An arginine sits on one strand of this binding site, offering a positive charge to pair with and a long side chain to lean against. It belongs to our target, a type IV toxin-antitoxin system AbiEi family antitoxin domain-containing protein from the Bacteroidota/Chlorobiota group.

Target sequence: MASIEEQILAQIKNNEEGTIFLTEDFAQIANANALRVALYRLVKRGVLYRLASGIYVKPKTSQLLNQVVLPSLNDIAQAIAKRDKARIIPTGSFAMHALGLSEQIPLNVVYYTDGKARKIKIDNRNITFKKVSPKKLALKGKISKLAVLALTEIGKNSVTKSEEDKIVKILKQENIEDLRHDLQLAPQWIAEIMAKAL

Starting minibinder, 85 residues: SRREEIREELKPLLAELAAMIFDGEGPSRETFQATLDRIYDILRASGEDWYIYDSEYNVYFYWLKESQKFFMYNPKDGKEYLFKQ

Predicted complex (target, then binder):
Amino acid sequence: MASIEEQILAQIKNNEEGTIFLTEDFAQIANANALRVALYRLVKRGVLYRLASGIYVKPKTSQLLNQVVLPSLNDIAQAIAKRDKARIIPTGSFAMHALGLSEQIPLNVVYYTDGKARKIKIDNRNITFKKVSPKKLALKGKISKLAVLALTEIGKNSVTKSEEDKIVKILKQENIEDLRHDLQLAPQWIAEIMAKAL
Amino acid sequence: SRREEIREELKPLLAELAAMIFDGEGPSRETFQATLDRIYDILRASGEDWYIYDSEYNVYFYWLKESQKFFMYNPKDGKEYLFKQ
Repeated sequence: MASIEEQILAQIKNNEEGTIFLTEDFAQIANANALRVALYRLVKRGVLYRLASGIYVKPKTSQLLNQVVLPSLNDIAQAIAKRDKARIIPTGSFAMHALGLSEQIPLNVVYYTDGKARKIKIDNRNITFKKVSPKKLALKGKISKLAVLALTEIGKNSVTKSEEDKIVKILKQENIEDLRHDLQLAPQWIAEIMAKAL
Repeated sequence: SRREEIREELKPLLAELAAMIFDGEGPSRETFQATLDRIYDILRASGEDWYIYDSEYNVYFYWLKESQKFFMYNPKDGKEYLFKQ
């Protein structure tokens, strides 16, 4: 009979380096306490890297000076959302960064979710899921989604002409059908800015 | 200020580290480690968390003082590169 540790190894053998695992991914093998012990042993053996309580990754070592390549907070958030069978969308500070409107990267990331509200601590960084109405999760465009979220973060009375012009320029690269869709979902003052990219 | 002085000391070292990672010439391990060790000395002595953007390579360097972790986030591939001393 294969040990719990061996059964976990067999399950993850064909996954690529960088794959994220939650303790719950192994629930068919053993109870949570037994899984915790087996996962601890796999971490000590270097088979897994522990990102946080109940969150593990199959590590990749960079050729350059033994660097460990780890998933981002966003990758971890997506893995948790998948388990929750929930959609998530990042809030505006991340969107501002992704659009080049801010050079600061947030260490505490917030997502809107249609699933369970959560706060997950990873070292001294936090992933927060805030439950929101389905309308906010219906945005489709890769660029227009970020534009809506960034403008929401800045606020109607705080957006500068420079920020507006940068957003309009980037939006001209968006799929037109997605831009038109997201325009209909955005607050009117945001939609007016987005329409300038049409 | 002391934080700005430390930032100005870190920035050229971080740029040198990024250049060794991205510029296609295999860095000597000794040079890479020497630069990394100097960065660690400054980070540990500072007693602060750091978040420093490098615009040439579009990467972010993070120091988390509580966990003593130094890593680089690359938005292009979405990965965090945890350095080991």

The binder's fourth strand pairs with the target's backbone at Val68 and Leu70, while its side chains reach the target's Ile105 loop and that arginine, Arg125. All structures and binding outcomes here come from computation, not measurement. Each trial is compared with the working design, meaning the best variant so far.

Problem: Is Leu64Val, in the binder's second strand, an upgrade?

Solution: No, a predicted downgrade. Binder Leu64 rests against target Arg125, and with valine no reliable binding pose emerges. The shorter side chain may be unable to reach the arginine's hydrocarbon stem, so leucine stays.

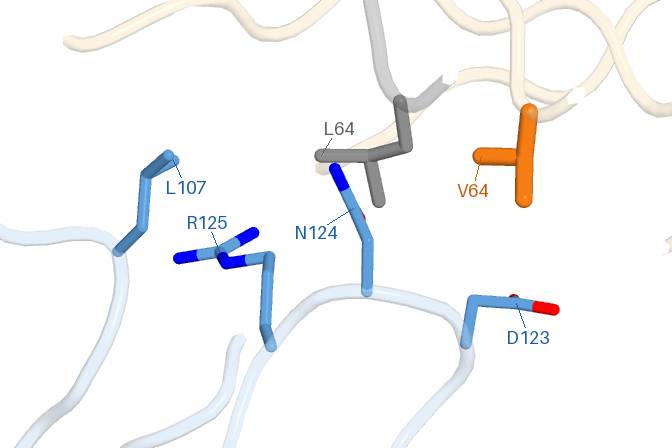
Leu64Val, with the old side chain gray, the new one orange, and target Leu107, Asp123, Asn124 and Arg125 blue. Each close-up shows one of several predicted models, with close polar atoms joined by dashes; only those that persist from model to model count as bonds in the text.

Problem: Which tag fits Leu82Lys: better, worse or tie?

Solution: Worse, by a wide predicted margin. On the fourth strand, binder Leu82 nestles against target Tyr49 and Leu70 and shares a backbone hydrogen bond with target Val68. The variant cannot be placed with confidence, plausibly because it brings a charge into a greasy patch.

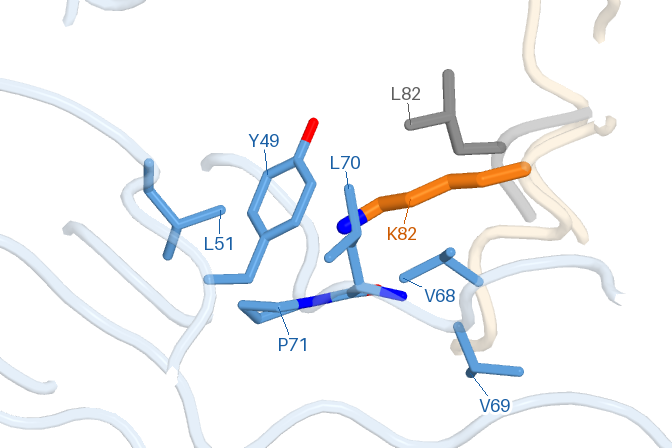
Leu82Lys overlaid on the earlier pose, near target Tyr49, Val68 and Leu70.

Problem: Suppose Tyr51Gln were present. Would this become a poorer binder?

Solution: No, it is predicted to be a better one. In the binder's first strand, Tyr51 lies against target Leu107. Glutamine instead touches target Ile105 and hydrogen bonds to its backbone, suggesting that an amide suits this loop. Binder Tyr60 also gains a hydrogen bond to the backbone of target Glu103, while binder Tyr62 leaves Ile105. The working design now carries Gln51.

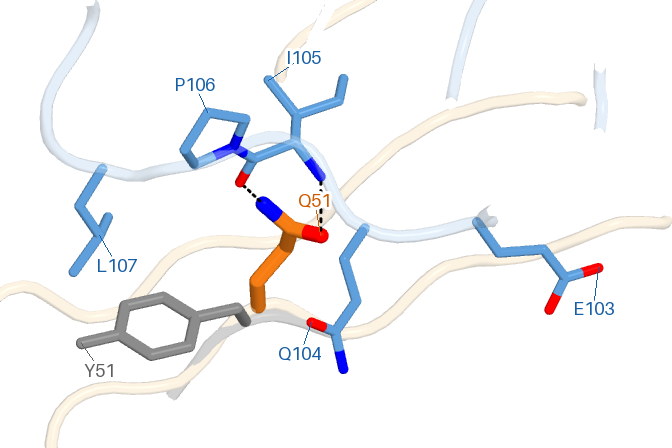
Tyr51Gln beside the target stretch from Glu103 to Leu107.

Problem: Does the Leu64Tyr variant gain or lose affinity?

Solution: It loses a great deal of predicted affinity. Binder Leu64 now contacts target Asn124 and Arg125, whereas tyrosine leaves the complex uncertain. Since both a smaller and a larger residue fare worse, leucine's size and shape seem to matter.

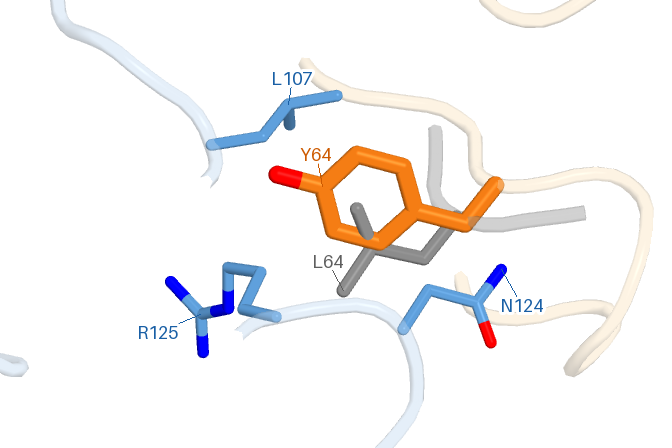
Leu64Tyr with target Leu107, Asn124 and Arg125.

Problem: Is Gln51Lys a stronger binder than the working design, or a weaker one?

Solution: A far weaker one, as modelled. Binder Gln51 hydrogen bonds to the backbone of target Ile105, and the lysine variant finds no convincing pose. Lysine can donate hydrogen bonds but cannot accept them, and its charge may be costly so close to the loop.

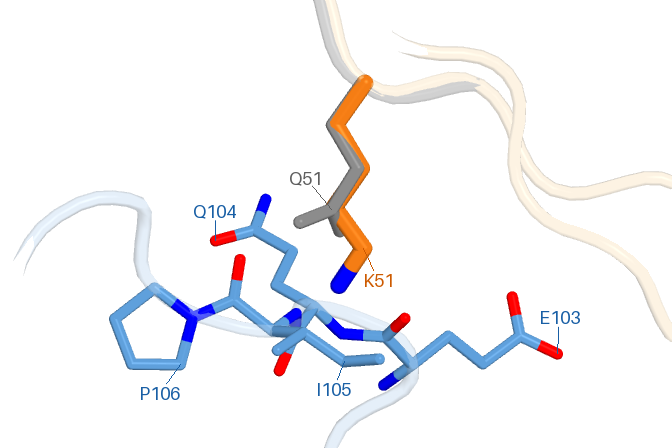
Gln51Lys overlaid on the earlier pose, beside target Glu103, Gln104, Ile105 and Pro106.

Problem: How does Tyr73Lys change affinity?

Solution: It probably lowers it, and the computed drop is large. From the binder's third strand, Tyr73 leans on target Ile105. No dependable pose remains with lysine, whose thin, charged chain is presumably a poor substitute for a broad ring against isoleucine.

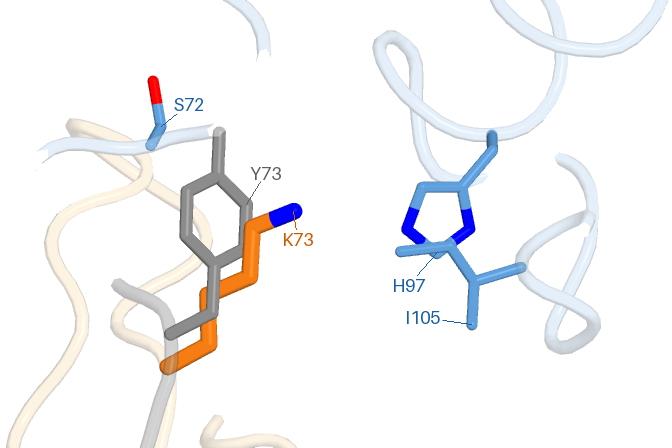
Tyr73Lys with target Ser72, His97 and Ile105.

Problem: Is Lys69Asn+Phe83Ser an upgrade?

Solution: No, a steep predicted downgrade. Binder Lys69, on the third strand, forms a salt bridge with target Asp123 and a hydrogen bond with target Tyr49. Binder Phe83, on the fourth, lies against target Gln67. The replacements remove a charge and a ring, and the pose becomes uncertain. Either mutation, or both, could be responsible.

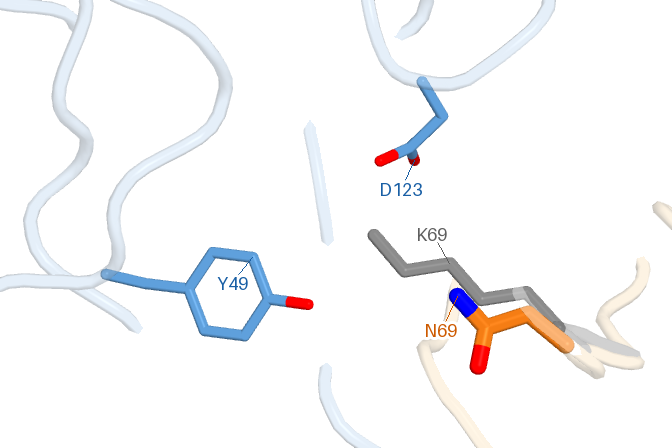
Lys69Asn overlaid on the earlier pose, with target Tyr49 and Asp123.

Problem: Better, worse or tie: how would you tag Glu66Arg?

Solution: Much worse, in the prediction. Glu66, in a binder loop, only grazes target Lys121 and Asn124, yet the arginine variant has no trustworthy pose. Such light contacts hardly explain the result, although placing a positive charge near Lys121 could cause repulsion.

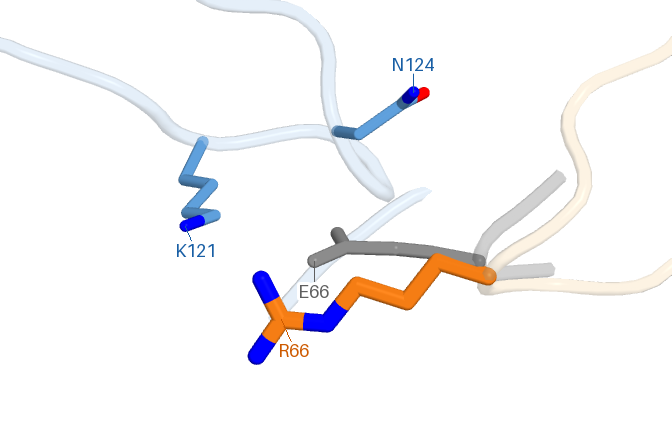
Glu66Arg near target Lys121 and Asn124.

Problem: Suppose the design carried Asp49Ser+Tyr60Ser. Would it be a poorer binder?

Solution: Yes, it is expected to be poorer. Binder Asp49, in a loop, hydrogen bonds to target Asn124. Binder Tyr60, on the second strand, touches target Ile105 and hydrogen bonds to target His97 and the Glu103 backbone. The serines merely brush the target, Ser49 at Asn124 and Ser60 at Glu103 and Gln104. New hydrogen bonds from binder Gln51 to target Gln104 and from binder Tyr62 to the Ile105 backbone apparently fail to compensate. The two mutations' shares cannot be separated.

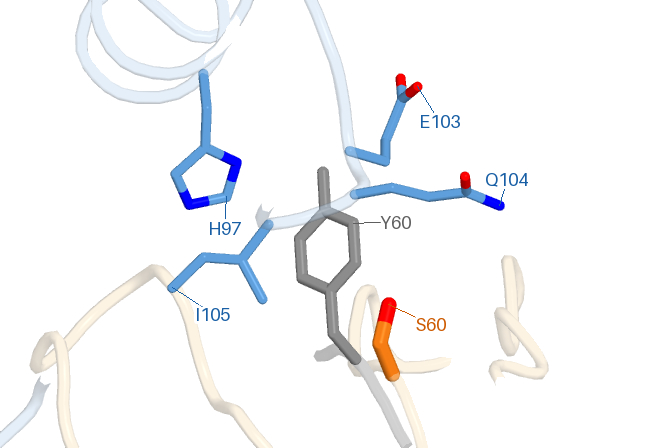
Tyr60Ser with target His97, Glu103, Gln104 and Ile105.

Problem: Does Tyr81Phe gain or lose affinity for the target?

Solution: It loses predicted affinity, and heavily. On the fourth strand, binder Tyr81 lies across target Gln67 and Val69. Phenylalanine lacks only the hydroxyl, yet no clear binding arrangement emerges. The contacts do not explain why, as that hydroxyl has no evident hydrogen bond to the target.

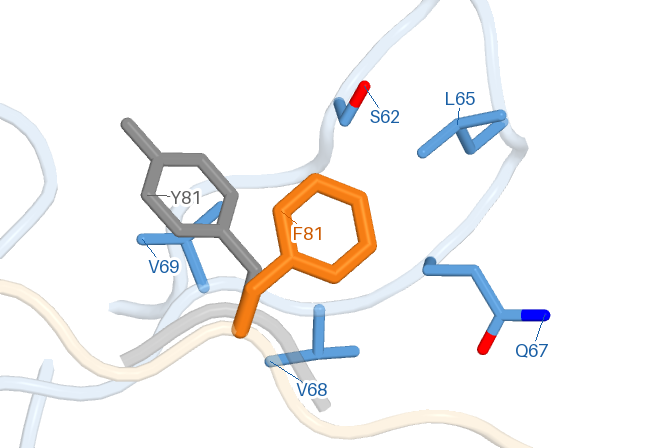
Tyr81Phe near target Leu65, Gln67 and Val69.

Problem: Which describes Tyr60Leu: stronger than the working design, or weaker?

Solution: Weaker, as computed. Binder Leu60 keeps tyrosine's contact with target Ile105 but gives up the hydrogen bonds to target His97 and the Glu103 backbone. Hydrophobic packing seems to do only part of this position's job.

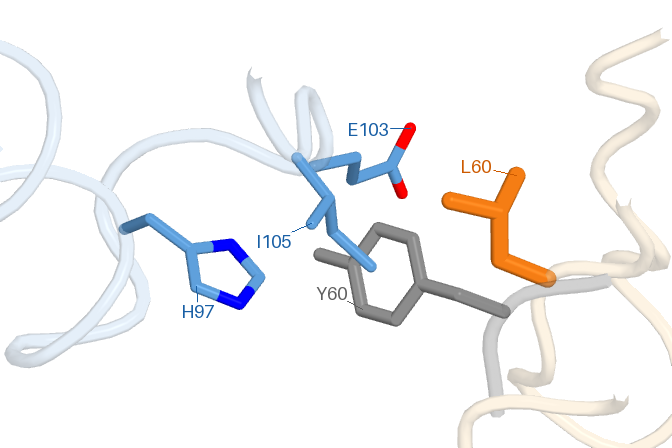
Tyr60Leu with target His97, Glu103 and Ile105.

Problem: What does Tyr60Arg do to affinity?

Solution: It probably lowers it, with a sharp predicted fall. Arginine could in principle replace tyrosine's hydrogen bonds, but the variant never settles into a credible pose. Taken with serine and leucine, this suggests that binder position 60 benefits from an uncharged ring against target Ile105, tipped with a polar group. The working design still differs from the start only by Tyr51Gln.

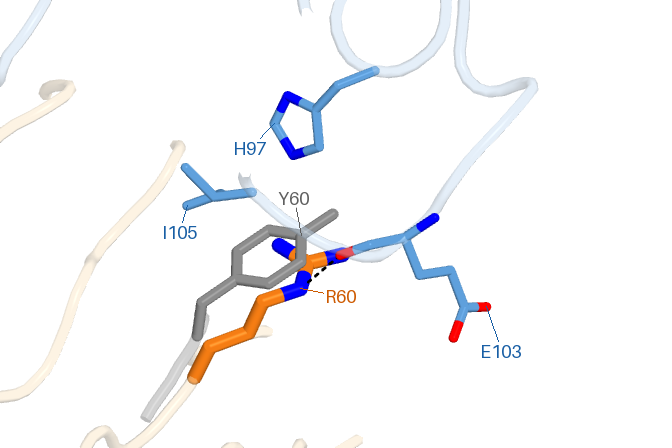
Tyr60Arg beside target His97, Glu103 and Ile105.

Problem: Is Pro27Leu+Tyr62Val an upgrade?

Solution: Yes, a predicted upgrade. Pro27, in a binder loop, has no lasting contact with the target, whereas leucine meets the target's Leu64 and Leu65, a natural hydrophobic match. On the second strand, binder Tyr62 had been resting on target Leu107, and valine only skims target Ile105.

Elsewhere, binder Arg29 gains a hydrogen bond to the backbone of target Gln63, and the backbone of binder Lys84 bonds to target Asn66, extending the strand pairing. Binder Asp49 and Tyr60 lose their hydrogen bonds to target Asn124 and His97, respectively, and binder Phe71 slips off target Arg125. The new leucine contact is a tempting explanation, but neither mutation is tested alone. Both join the working design.

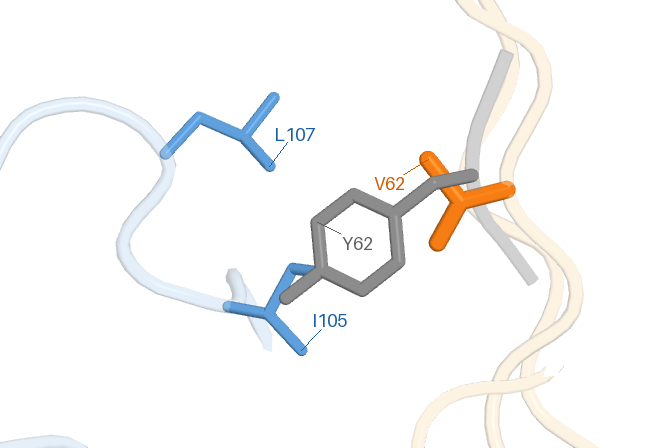
Tyr62Val with target Ile105 and Leu107.

Problem: Which tag does Phe83Tyr earn: better, worse or tie?

Solution: Better, by prediction. In the working design, binder Phe83 makes only glancing contact with target Leu65, Asn66 and Gln67. Tyrosine settles against Gln67 and hydrogen bonds to it, so the hydroxyl plausibly anchors the ring. Binder Phe71 returns to target Arg125, while binder Ile21 and Tyr60 lose their packing against target Leu65 and Glu103, respectively. Tyr83 is carried forward.

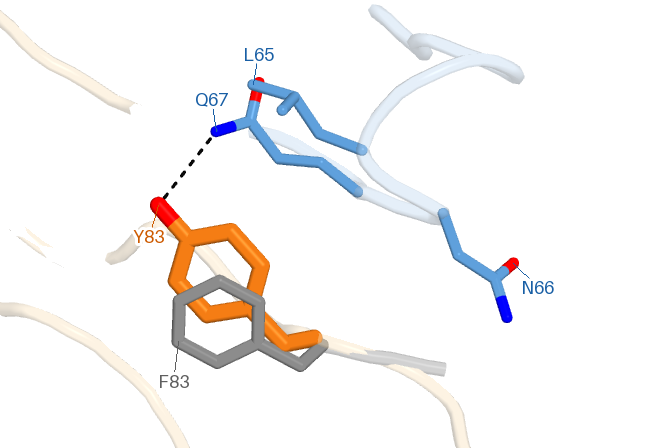
Phe83Tyr beside target Leu65, Asn66 and Gln67.

Problem: Suppose Phe71Asp were added. Would the binder become poorer?

Solution: Yes, far poorer in the modelling. From the third strand, binder Phe71 presses against target Arg125, and with aspartate the complex cannot be reliably placed. An acid looks like a good partner for arginine, but binder Glu80 already supplies one. Aspartate likely sacrifices useful aromatic surface while crowding negative charges together.

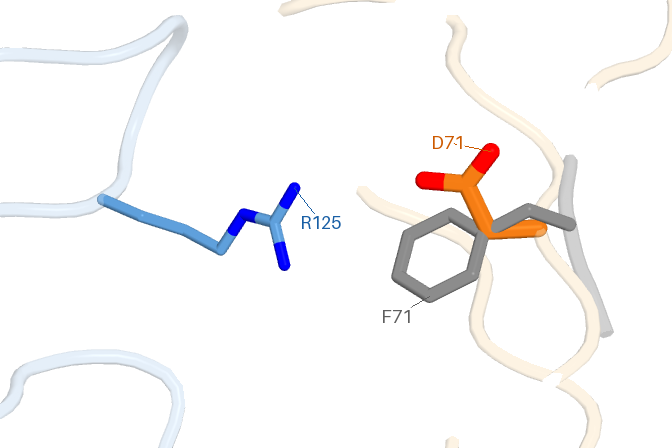
Phe71Asp overlaid on the earlier pose, with target Arg125.

The best design of the series is Pro27Leu+Tyr51Gln+Tyr62Val+Phe83Tyr, which is predicted to bind far better than the start.

Its sequence: SRREEIREELKPLLAELAAMIFDGEGLSRETFQATLDRIYDILRASGEDWQIYDSEYNVYFVWLKESQKFFMYNPKDGKEYLYKQ

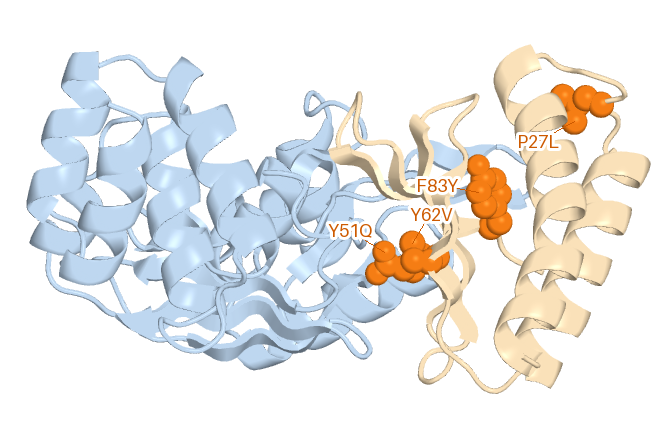
The whole final complex, with the target pale blue, the binder pale orange, and side chains that differ from the start as orange spheres.

So what does this target want? The predictions favor a binder strand that pairs with target Asn66, Val68 and Leu70 through the backbones of binder Lys84, Leu82 and Glu80. Along it, they prefer hydrophobic Leu82 flanked by tyrosines, with Tyr83 hydrogen bonding to target Gln67. A leucine at binder position 27 meets the neighboring target loop, though it is favored only as tested, together with Val62.

Around target Ile105, the predictions favor uncharged binder side chains that combine packing with polarity: an amide at 51 and tyrosines at 60 and 73. Around target Arg125, they favor binder Leu64 and Phe71 alongside the Glu80 salt bridge, with binder Lys69 pairing with target Asp123 nearby.

They disfavor new positive charges at binder positions 51, 60, 66, 73 and 82, aspartate at 71, a smaller or bulkier residue at 64, and purely hydrophobic stand-ins for the tyrosines at 60, 81 and 83.